# Side-chain swaps in a minibinder against phosphoribosyl-ATP pyrophosphatase

The target is phosphoribosyl-ATP pyrophosphatase from Methanocella arvoryzae.

Target sequence: MADVLDEVYAVIADRKVNPKEGSYTTSLYNHRKGIDKVLEKIGEESTELIIAAKNGGEKEIVSECADLFFHAMVLLAAKDIPFEKIKEEFERRRK

Starting binder sequence: QPPLVDEEQEERFRRERGLLLRSIIALARGSSDAPFSARENRRRMSIWLRERRKAKERIWAHLL

The two are predicted to dock like this:
Amino acid sequence: MADVLDEVYAVIADRKVNPKEGSYTTSLYNHRKGIDKVLEKIGEESTELIIAAKNGGEKEIVSECADLFFHAMVLLAAKDIPFEKIKEEFERRRK
Amino acid sequence: QPPLVDEEQEERFRRERGLLLRSIIALARGSSDAPFSARENRRRMSIWLRERRKAKERIWAHLL
């Protein structure tokens, strides 16, 4: 049974093959900067999480963390890296 | 239809975000070269977070 992160990743990956008009995810894949746009967003969301941690509450921290995770998932999908590879790496480290 | 991301607004967010990060780091190090006082930095962070959330709400609605 897939959890919500698996389902979100699946939609992100699907947008690569099936673009959707009005989709933010699609706009990232089609951006004129290519992959550099996603890399830029990862850096930006990391900083926004830092700011939220310094001056926000739970809501802001959760929101910025989710934004960071979302863009990291876009990077994985753009590079054709299955989300399972991340789970496998954490499992390896847990042992 | 207007673009999902307003690039001019993003540039303004980017500039202020840089100053805020630099100030956070300087204050953590005890440096006297922080761009803003601790009080001013807190005020700017609160405003920035509020305005950033408003700008992101449309993106979140169309995220996937």

All structures and binding outcomes here come from computation, and none has been measured.

## Arg42 to Lys and Trp60 to Arg

Would swapping the starting binder's Arg42 to Lys and Trp60 to Arg tighten or loosen its grip on the target?

Tighten it, the prediction says. Both positions lie in the binder's second helix. Lys42 keeps the backbone hydrogen bond to target Asn55 and adds further hydrogen bonding to that residue. Where Trp60 hydrogen-bonds to target Asp67, Arg60 forms salt bridges with target Glu64 and Asp67, and binder Leu64 gains packing against target Ile12 and Phe70.

A positive charge plausibly suits this acidic patch, though this mutant alone cannot divide the credit. Both swaps carry forward as the running best.

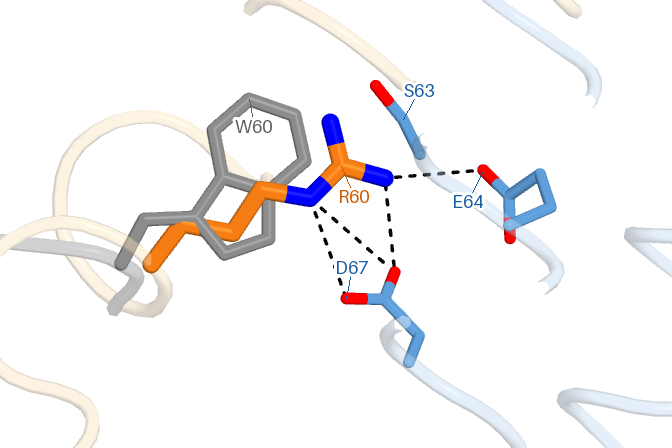
Binder Trp60 to Arg, with the old side chain in gray, the new one in orange, and target Ser63, Glu64 and Asp67 in blue. Here and below, any dashes link polar atoms that lie close in one sampled model; only those that persist from model to model count as bonds in the text.

## His62 to Asn

A colleague thinks that swapping binder His62 to Asn weakens predicted binding relative to the running best. Is that so?

No, predicted binding is slightly stronger. At the end of the second helix, either residue makes a backbone-to-backbone hydrogen bond with target Tyr24, so the contacts do not explain the small gain. Asn62 joins the running best.

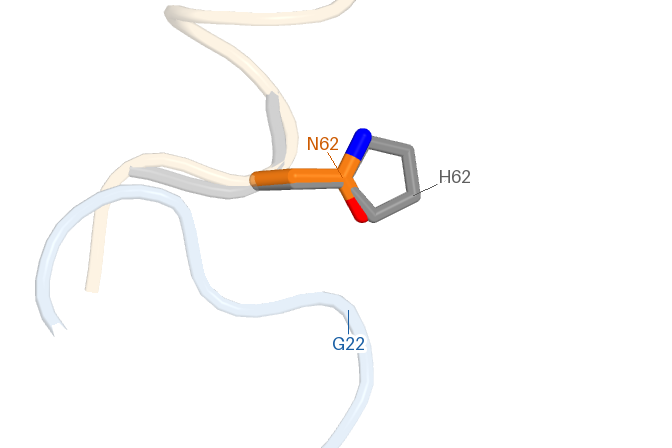
Binder His62 to Asn, shown with target Gly22.

## Arg60 to Thr and Leu63 to Arg

What outcome is expected from swapping binder Arg60 to Thr and Leu63 to Arg?

Binding is predicted to be far weaker than in the running best. There, Arg60 pairs with target Glu64 and Asp67, while Leu63, in the binder's tail, rests against target Tyr24 and Phe70 and hydrogen-bonds through its backbone to target Thr25.

The mutant cannot be placed reliably on the target, so its contacts are unknown. Removing a charge from an acidic patch and adding one beside aromatic rings could both hurt. Neither swap is kept.

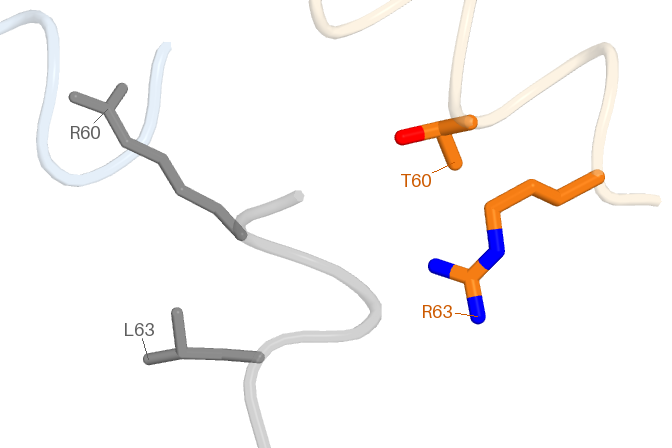
Binder Leu63 to Arg and Arg60 to Thr, with the old binder overlaid on the new pose and no target residue near enough to draw.

## Arg60 to Glu

Would you expect swapping Arg60 to Glu to help this binder engage the target?

No, it is predicted to hinder engagement. The salt bridges to target Glu64 and Asp67 vanish, and the new carboxylate sits near the negative charge of Asp67. Binder Leu64 also loses contact with target Ile12 and Phe70. Repulsion probably compounds the lost attraction, and Arg60 stays.

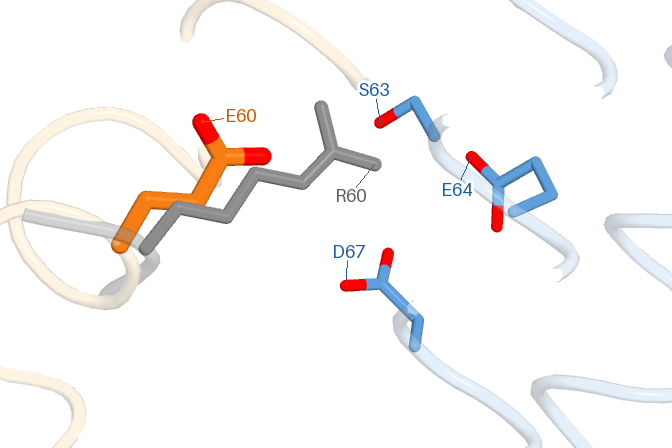
Binder Arg60 to Glu, shown with target Ser63, Glu64 and Asp67.

## Asn62 to Gln

Does swapping binder Asn62 to Gln improve binding?

No, the computed effect is roughly neutral. The longer amide preserves the hydrogen bond to target Tyr24, as one might expect of a bond between backbones. Binder Arg53 trades its salt bridge with target Glu60 for packing against target Lys59. The running best keeps Asn62.

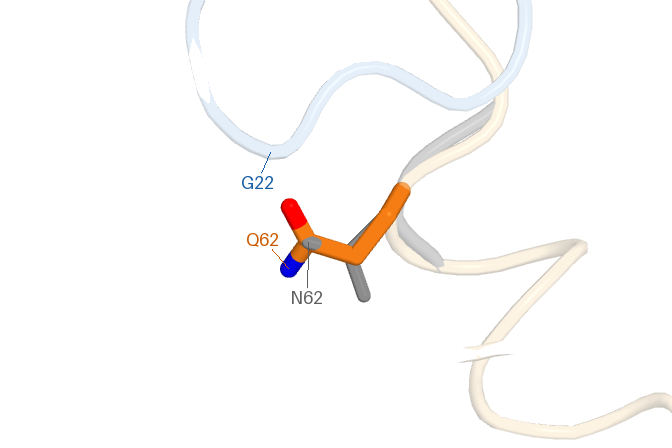
Binder Asn62 to Gln, shown with target Gly22.

## Trp48 to Val

Is predicted binding tighter or looser after swapping binder Trp48 to Val?

Far looser, as modelled. From the second helix, the broad ring of Trp48 lies against target Glu48 and Ile51, whereas valine only grazes Ile51. The binder's first helix is affected too: Leu21 loses target Ile50, and Ile24 loses target Ile51 and Lys54.

A small branched side chain apparently cannot support this hydrophobic cluster, and a new salt bridge from binder Arg14 to target Glu40 does not compensate. Trp48 stays.

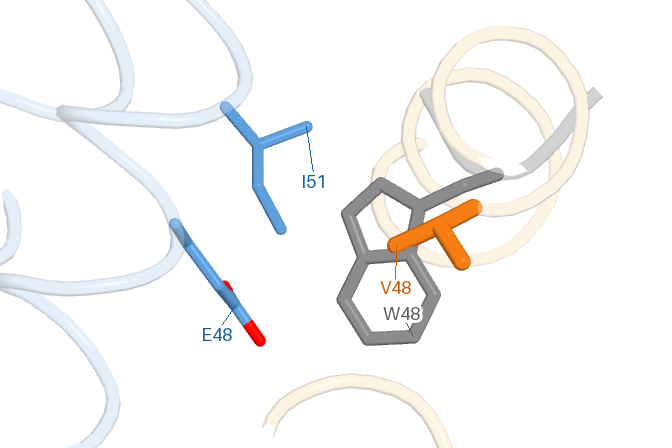
Binder Trp48 to Val, shown with target Glu48 and Ile51.

## Ile24 to Leu

Would swapping binder Ile24 to Leu tighten or loosen the grip?

Loosen it, according to the prediction. In the first helix, Ile24 touches target Ile50, Ile51 and Lys54, but leucine reaches only Lys54. Nearby, binder Leu21 loses target Thr47 and Ile50. Since the side chains are isomers, the likely cause is shape, with the moved branch fitting less well. Ile24 is retained.

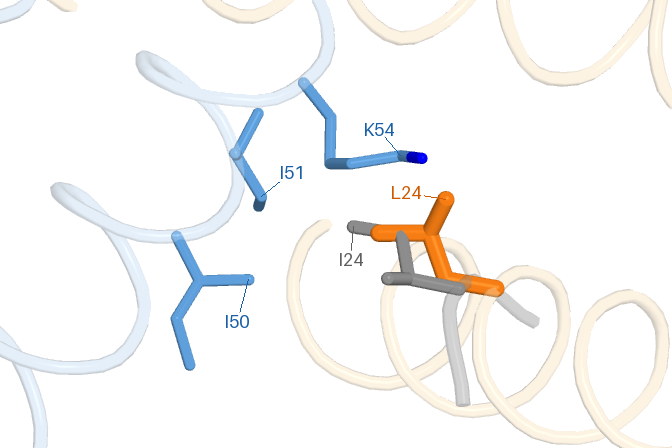
Binder Ile24 to Leu, shown with target Ile50, Ile51 and Lys54.

## Arg60 to Tyr

Is it true, as a colleague suspects, that swapping binder Arg60 to Tyr gives poorer modelled binding than the running best?

Yes, the prediction agrees. Tyrosine lies against target Tyr24, Asp67 and His71 and hydrogen-bonds to target Lys41 and Glu45, but gives up the salt bridges to target Glu64 and Asp67. Binder Leu4 also loses target Tyr24, and binder Met45 loses target Lys54. Charge pairing seems worth more here than the ring's wider contacts, and Arg60 remains.

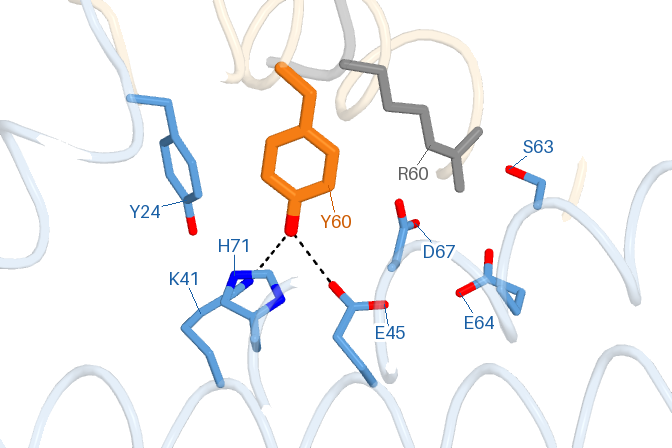
Binder Arg60 to Tyr, shown with target Tyr24, Lys41, Glu45, Ser63, Glu64, Asp67 and His71.

## Arg60 to Ser

How is a swap of binder Arg60 to Ser expected to compare with the running best?

Predicted binding is impaired. Serine makes no lasting contact with the target, presumably being too short to reach the acidic side chains that arginine pairs with. Binder Leu64 again loses target Ile12 and Phe70. Since serine is uncharged, a loss here apparently needs no repulsion. The swap is dropped.

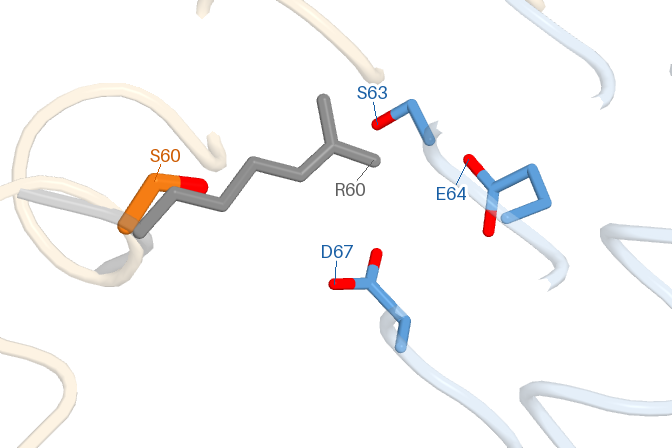
Binder Arg60 to Ser, shown with target Ser63, Glu64 and Asp67.

## Arg60 to Trp

Would you expect returning binder Arg60 to Trp to help engagement?

No, it hinders engagement in the model. A hydrogen bond to target Asp67 replaces the salt bridges, binder Leu64 loses target Ile12 and Phe70, and binder Arg53 loses its pairing with target Glu60. Because binder Lys42 is still present, this mutant isolates position 60 and suggests that arginine contributes to the original paired gain. Arg60 stays.

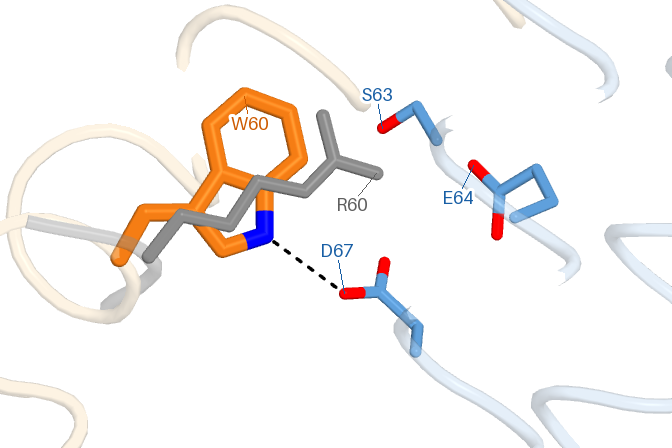
Binder Arg60 to Trp, shown with target Ser63, Glu64 and Asp67.

## Met45 to Leu

Does swapping binder Met45 to Leu improve binding?

No, it probably makes predicted binding worse, though the result is uncertain. Met45, in the second helix, spans target Ile51, Lys54 and Asn55, while leucine misses Lys54. Methionine's longer, flexible chain may follow this surface better. Binder Arg14 gains a salt bridge to target Glu40 but also approaches the positive target Lys37. Met45 is kept.

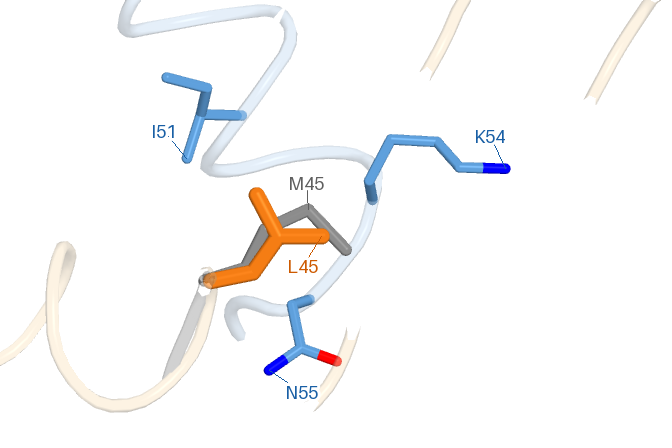
Binder Met45 to Leu, shown with target Ile51, Lys54 and Asn55.

## Arg53 to Tyr

Is modelled binding tighter or looser after swapping binder Arg53 to Tyr?

Neither, really, in the prediction. Arg53, in the second helix, forms a salt bridge with target Glu60 but sits near the like charge of target Lys59. Tyrosine sheds both interactions and rests against target Lys59 and Ser63, so gains and losses may cancel. The running best keeps Arg53.

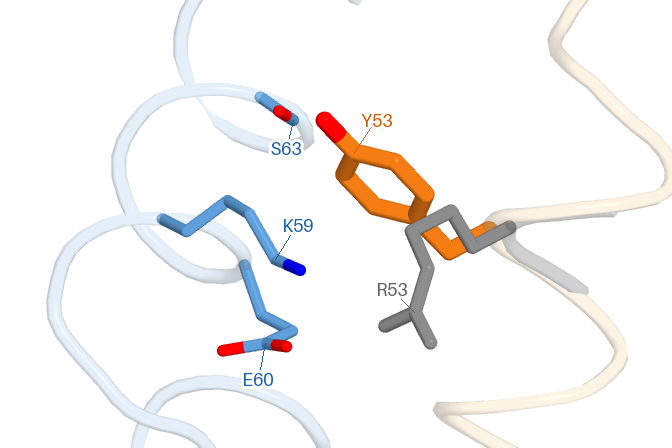
Binder Arg53 to Tyr, shown with target Lys59, Glu60 and Ser63.

## Arg14 to Lys and Asn62 to Ser

Would swapping binder Arg14 to Lys and Asn62 to Ser tighten or loosen the grip?

Loosen it, as computed. In the first helix, Arg14 only brushes target Glu40 and Glu44, whereas Lys14 forms salt bridges with both. Ser62 keeps the backbone bond to target Tyr24, and binder Ile24 loses target Ile50. These contacts do not readily explain the decline, and neither swap can be blamed alone. Both are dropped.

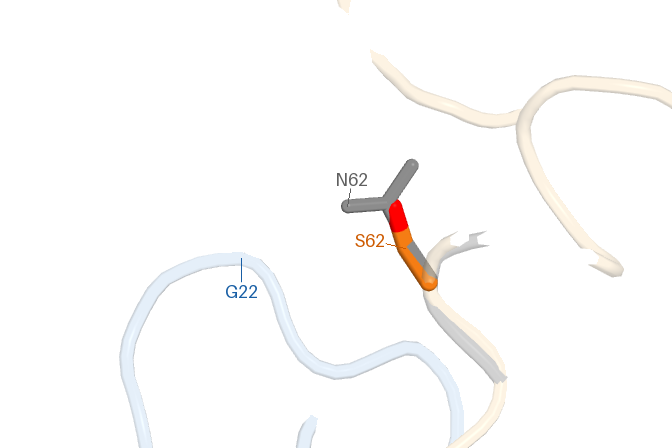
Binder Asn62 to Ser, shown with target Gly22.

## Arg60 to Tyr and Asn62 to His

A colleague expects weaker binding after swapping binder Arg60 to Tyr and Asn62 to His. Do you agree?

Yes, modelled binding falls below the running best. Tyr60 again exchanges its salt bridges for packing against target Tyr24, Asp67 and His71 and hydrogen bonds to target Lys41 and Glu45. His62 preserves the backbone bond to target Tyr24.

Binder Arg53 now pairs with target Glu64 and Asp67, without rescuing the mutant. The result resembles that of tyrosine alone, though histidine may contribute. Neither swap carries forward.

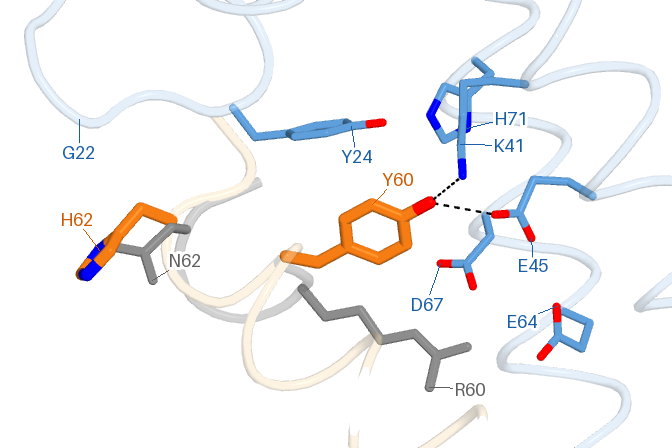
Binder Arg60 to Tyr and Asn62 to His, shown with target Gly22, Tyr24, Lys41, Glu45, Glu64, Asp67 and His71.

## Leu20 to Ile

What is the expected outcome of swapping binder Leu20 to Ile?

Predicted binding is slightly improved. Either side chain reaches from the first helix to target Ile51, and binder Ile24 actually loses contact with target Ile50 and Ile51. The contacts therefore leave the gain unexplained. Ile20 enters the running best.

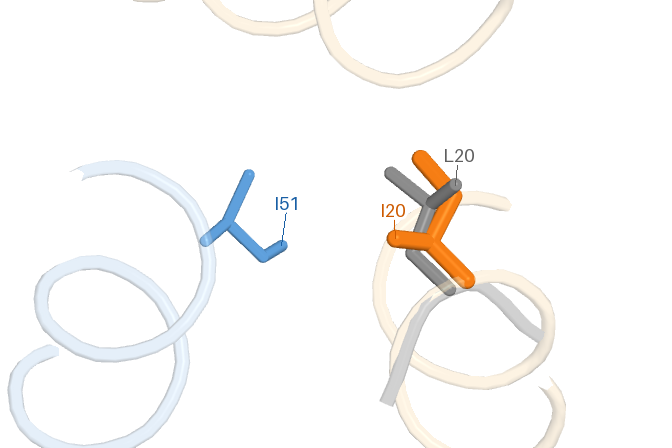
Binder Leu20 to Ile, shown with target Ile51.

## Arg53 to Asn

Would you expect swapping Arg53 to Asn to help the binder engage?

No, modelled engagement seems unaffected. The salt bridge to target Glu60 gives way to glancing contact with target Glu60 and Glu64, while binder Arg17 gains packing against target Ile51. As with tyrosine at this position, the bridge appears dispensable. Arg53 stays.

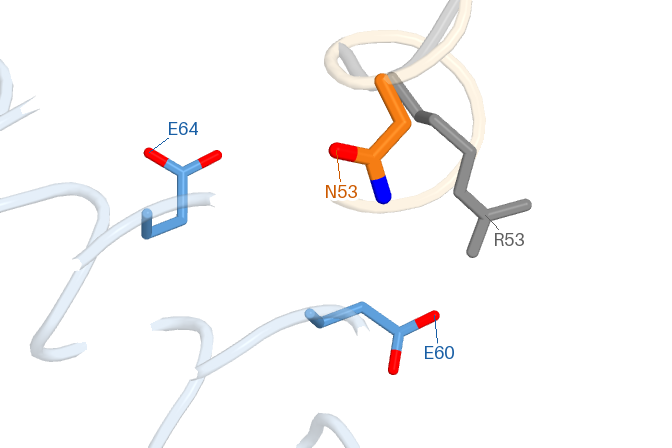
Binder Arg53 to Asn, shown with target Glu60 and Glu64.

## Trp48 to Phe and Asn62 to His

Does swapping binder Trp48 to Phe and Asn62 to His improve binding?

No, the pair is predicted to be roughly neutral. Phe48 covers target Glu48 and Ile51 as tryptophan does, and His62 retains the backbone bond to target Tyr24, although binder Arg14 loses its salt bridge to target Glu44. The contrast with valine suggests that a smaller aromatic ring can serve at position 48, but phenylalanine is not tested alone. The running best is unchanged.

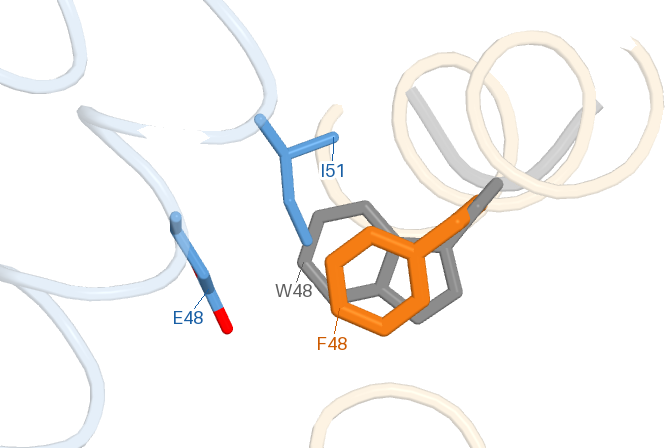
Binder Trp48 to Phe, shown with target Glu48 and Ile51.

## The final design and what the target wants

The best design overall carries Leu20 to Ile, Arg42 to Lys, Trp60 to Arg and His62 to Asn. It is predicted to bind far better than the starting binder, with a confidently modelled interface.

Final binder sequence: QPPLVDEEQEERFRRERGLILRSIIALARGSSDAPFSARENKRRMSIWLRERRKAKERIRANLL

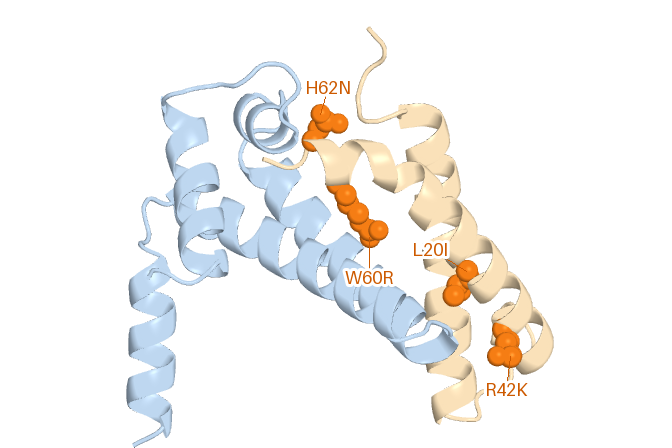
The whole final complex, with the target in pale blue, the binder in pale orange and side chains that differ from the start as orange spheres.

The predictions favor well-fitted hydrophobic side chains around target Ile51: an aromatic ring at binder position 48, isoleucine at 24, isoleucine by a slight margin at 20, and probably methionine at 45. They also favor a long, positive side chain at binder position 60, facing target Glu64 and Asp67, where arginine outperforms glutamate, serine, tyrosine and tryptophan.

In the favored design, binder Leu63 covers target Tyr24 and Phe70, and binder Leu64 covers target Val8, Val11, Ile12 and Phe70. Binder Arg17, Arg52 and Lys56 pair with acidic target residues, including Glu48, while binder Lys42 and Ser46 hydrogen-bond to target Asn55, though no mutant isolates these roles. Binder position 53 tolerates varied side chains, and position 62 binds through its backbone, with asparagine or glutamine serving about equally.

The predictions argue against removing the positive charge at binder position 60, especially while adding a charge at 63, and against shrinking position 48 to valine. They also caution against assuming that similar hydrophobic side chains are interchangeable, or that added contacts must strengthen predicted binding.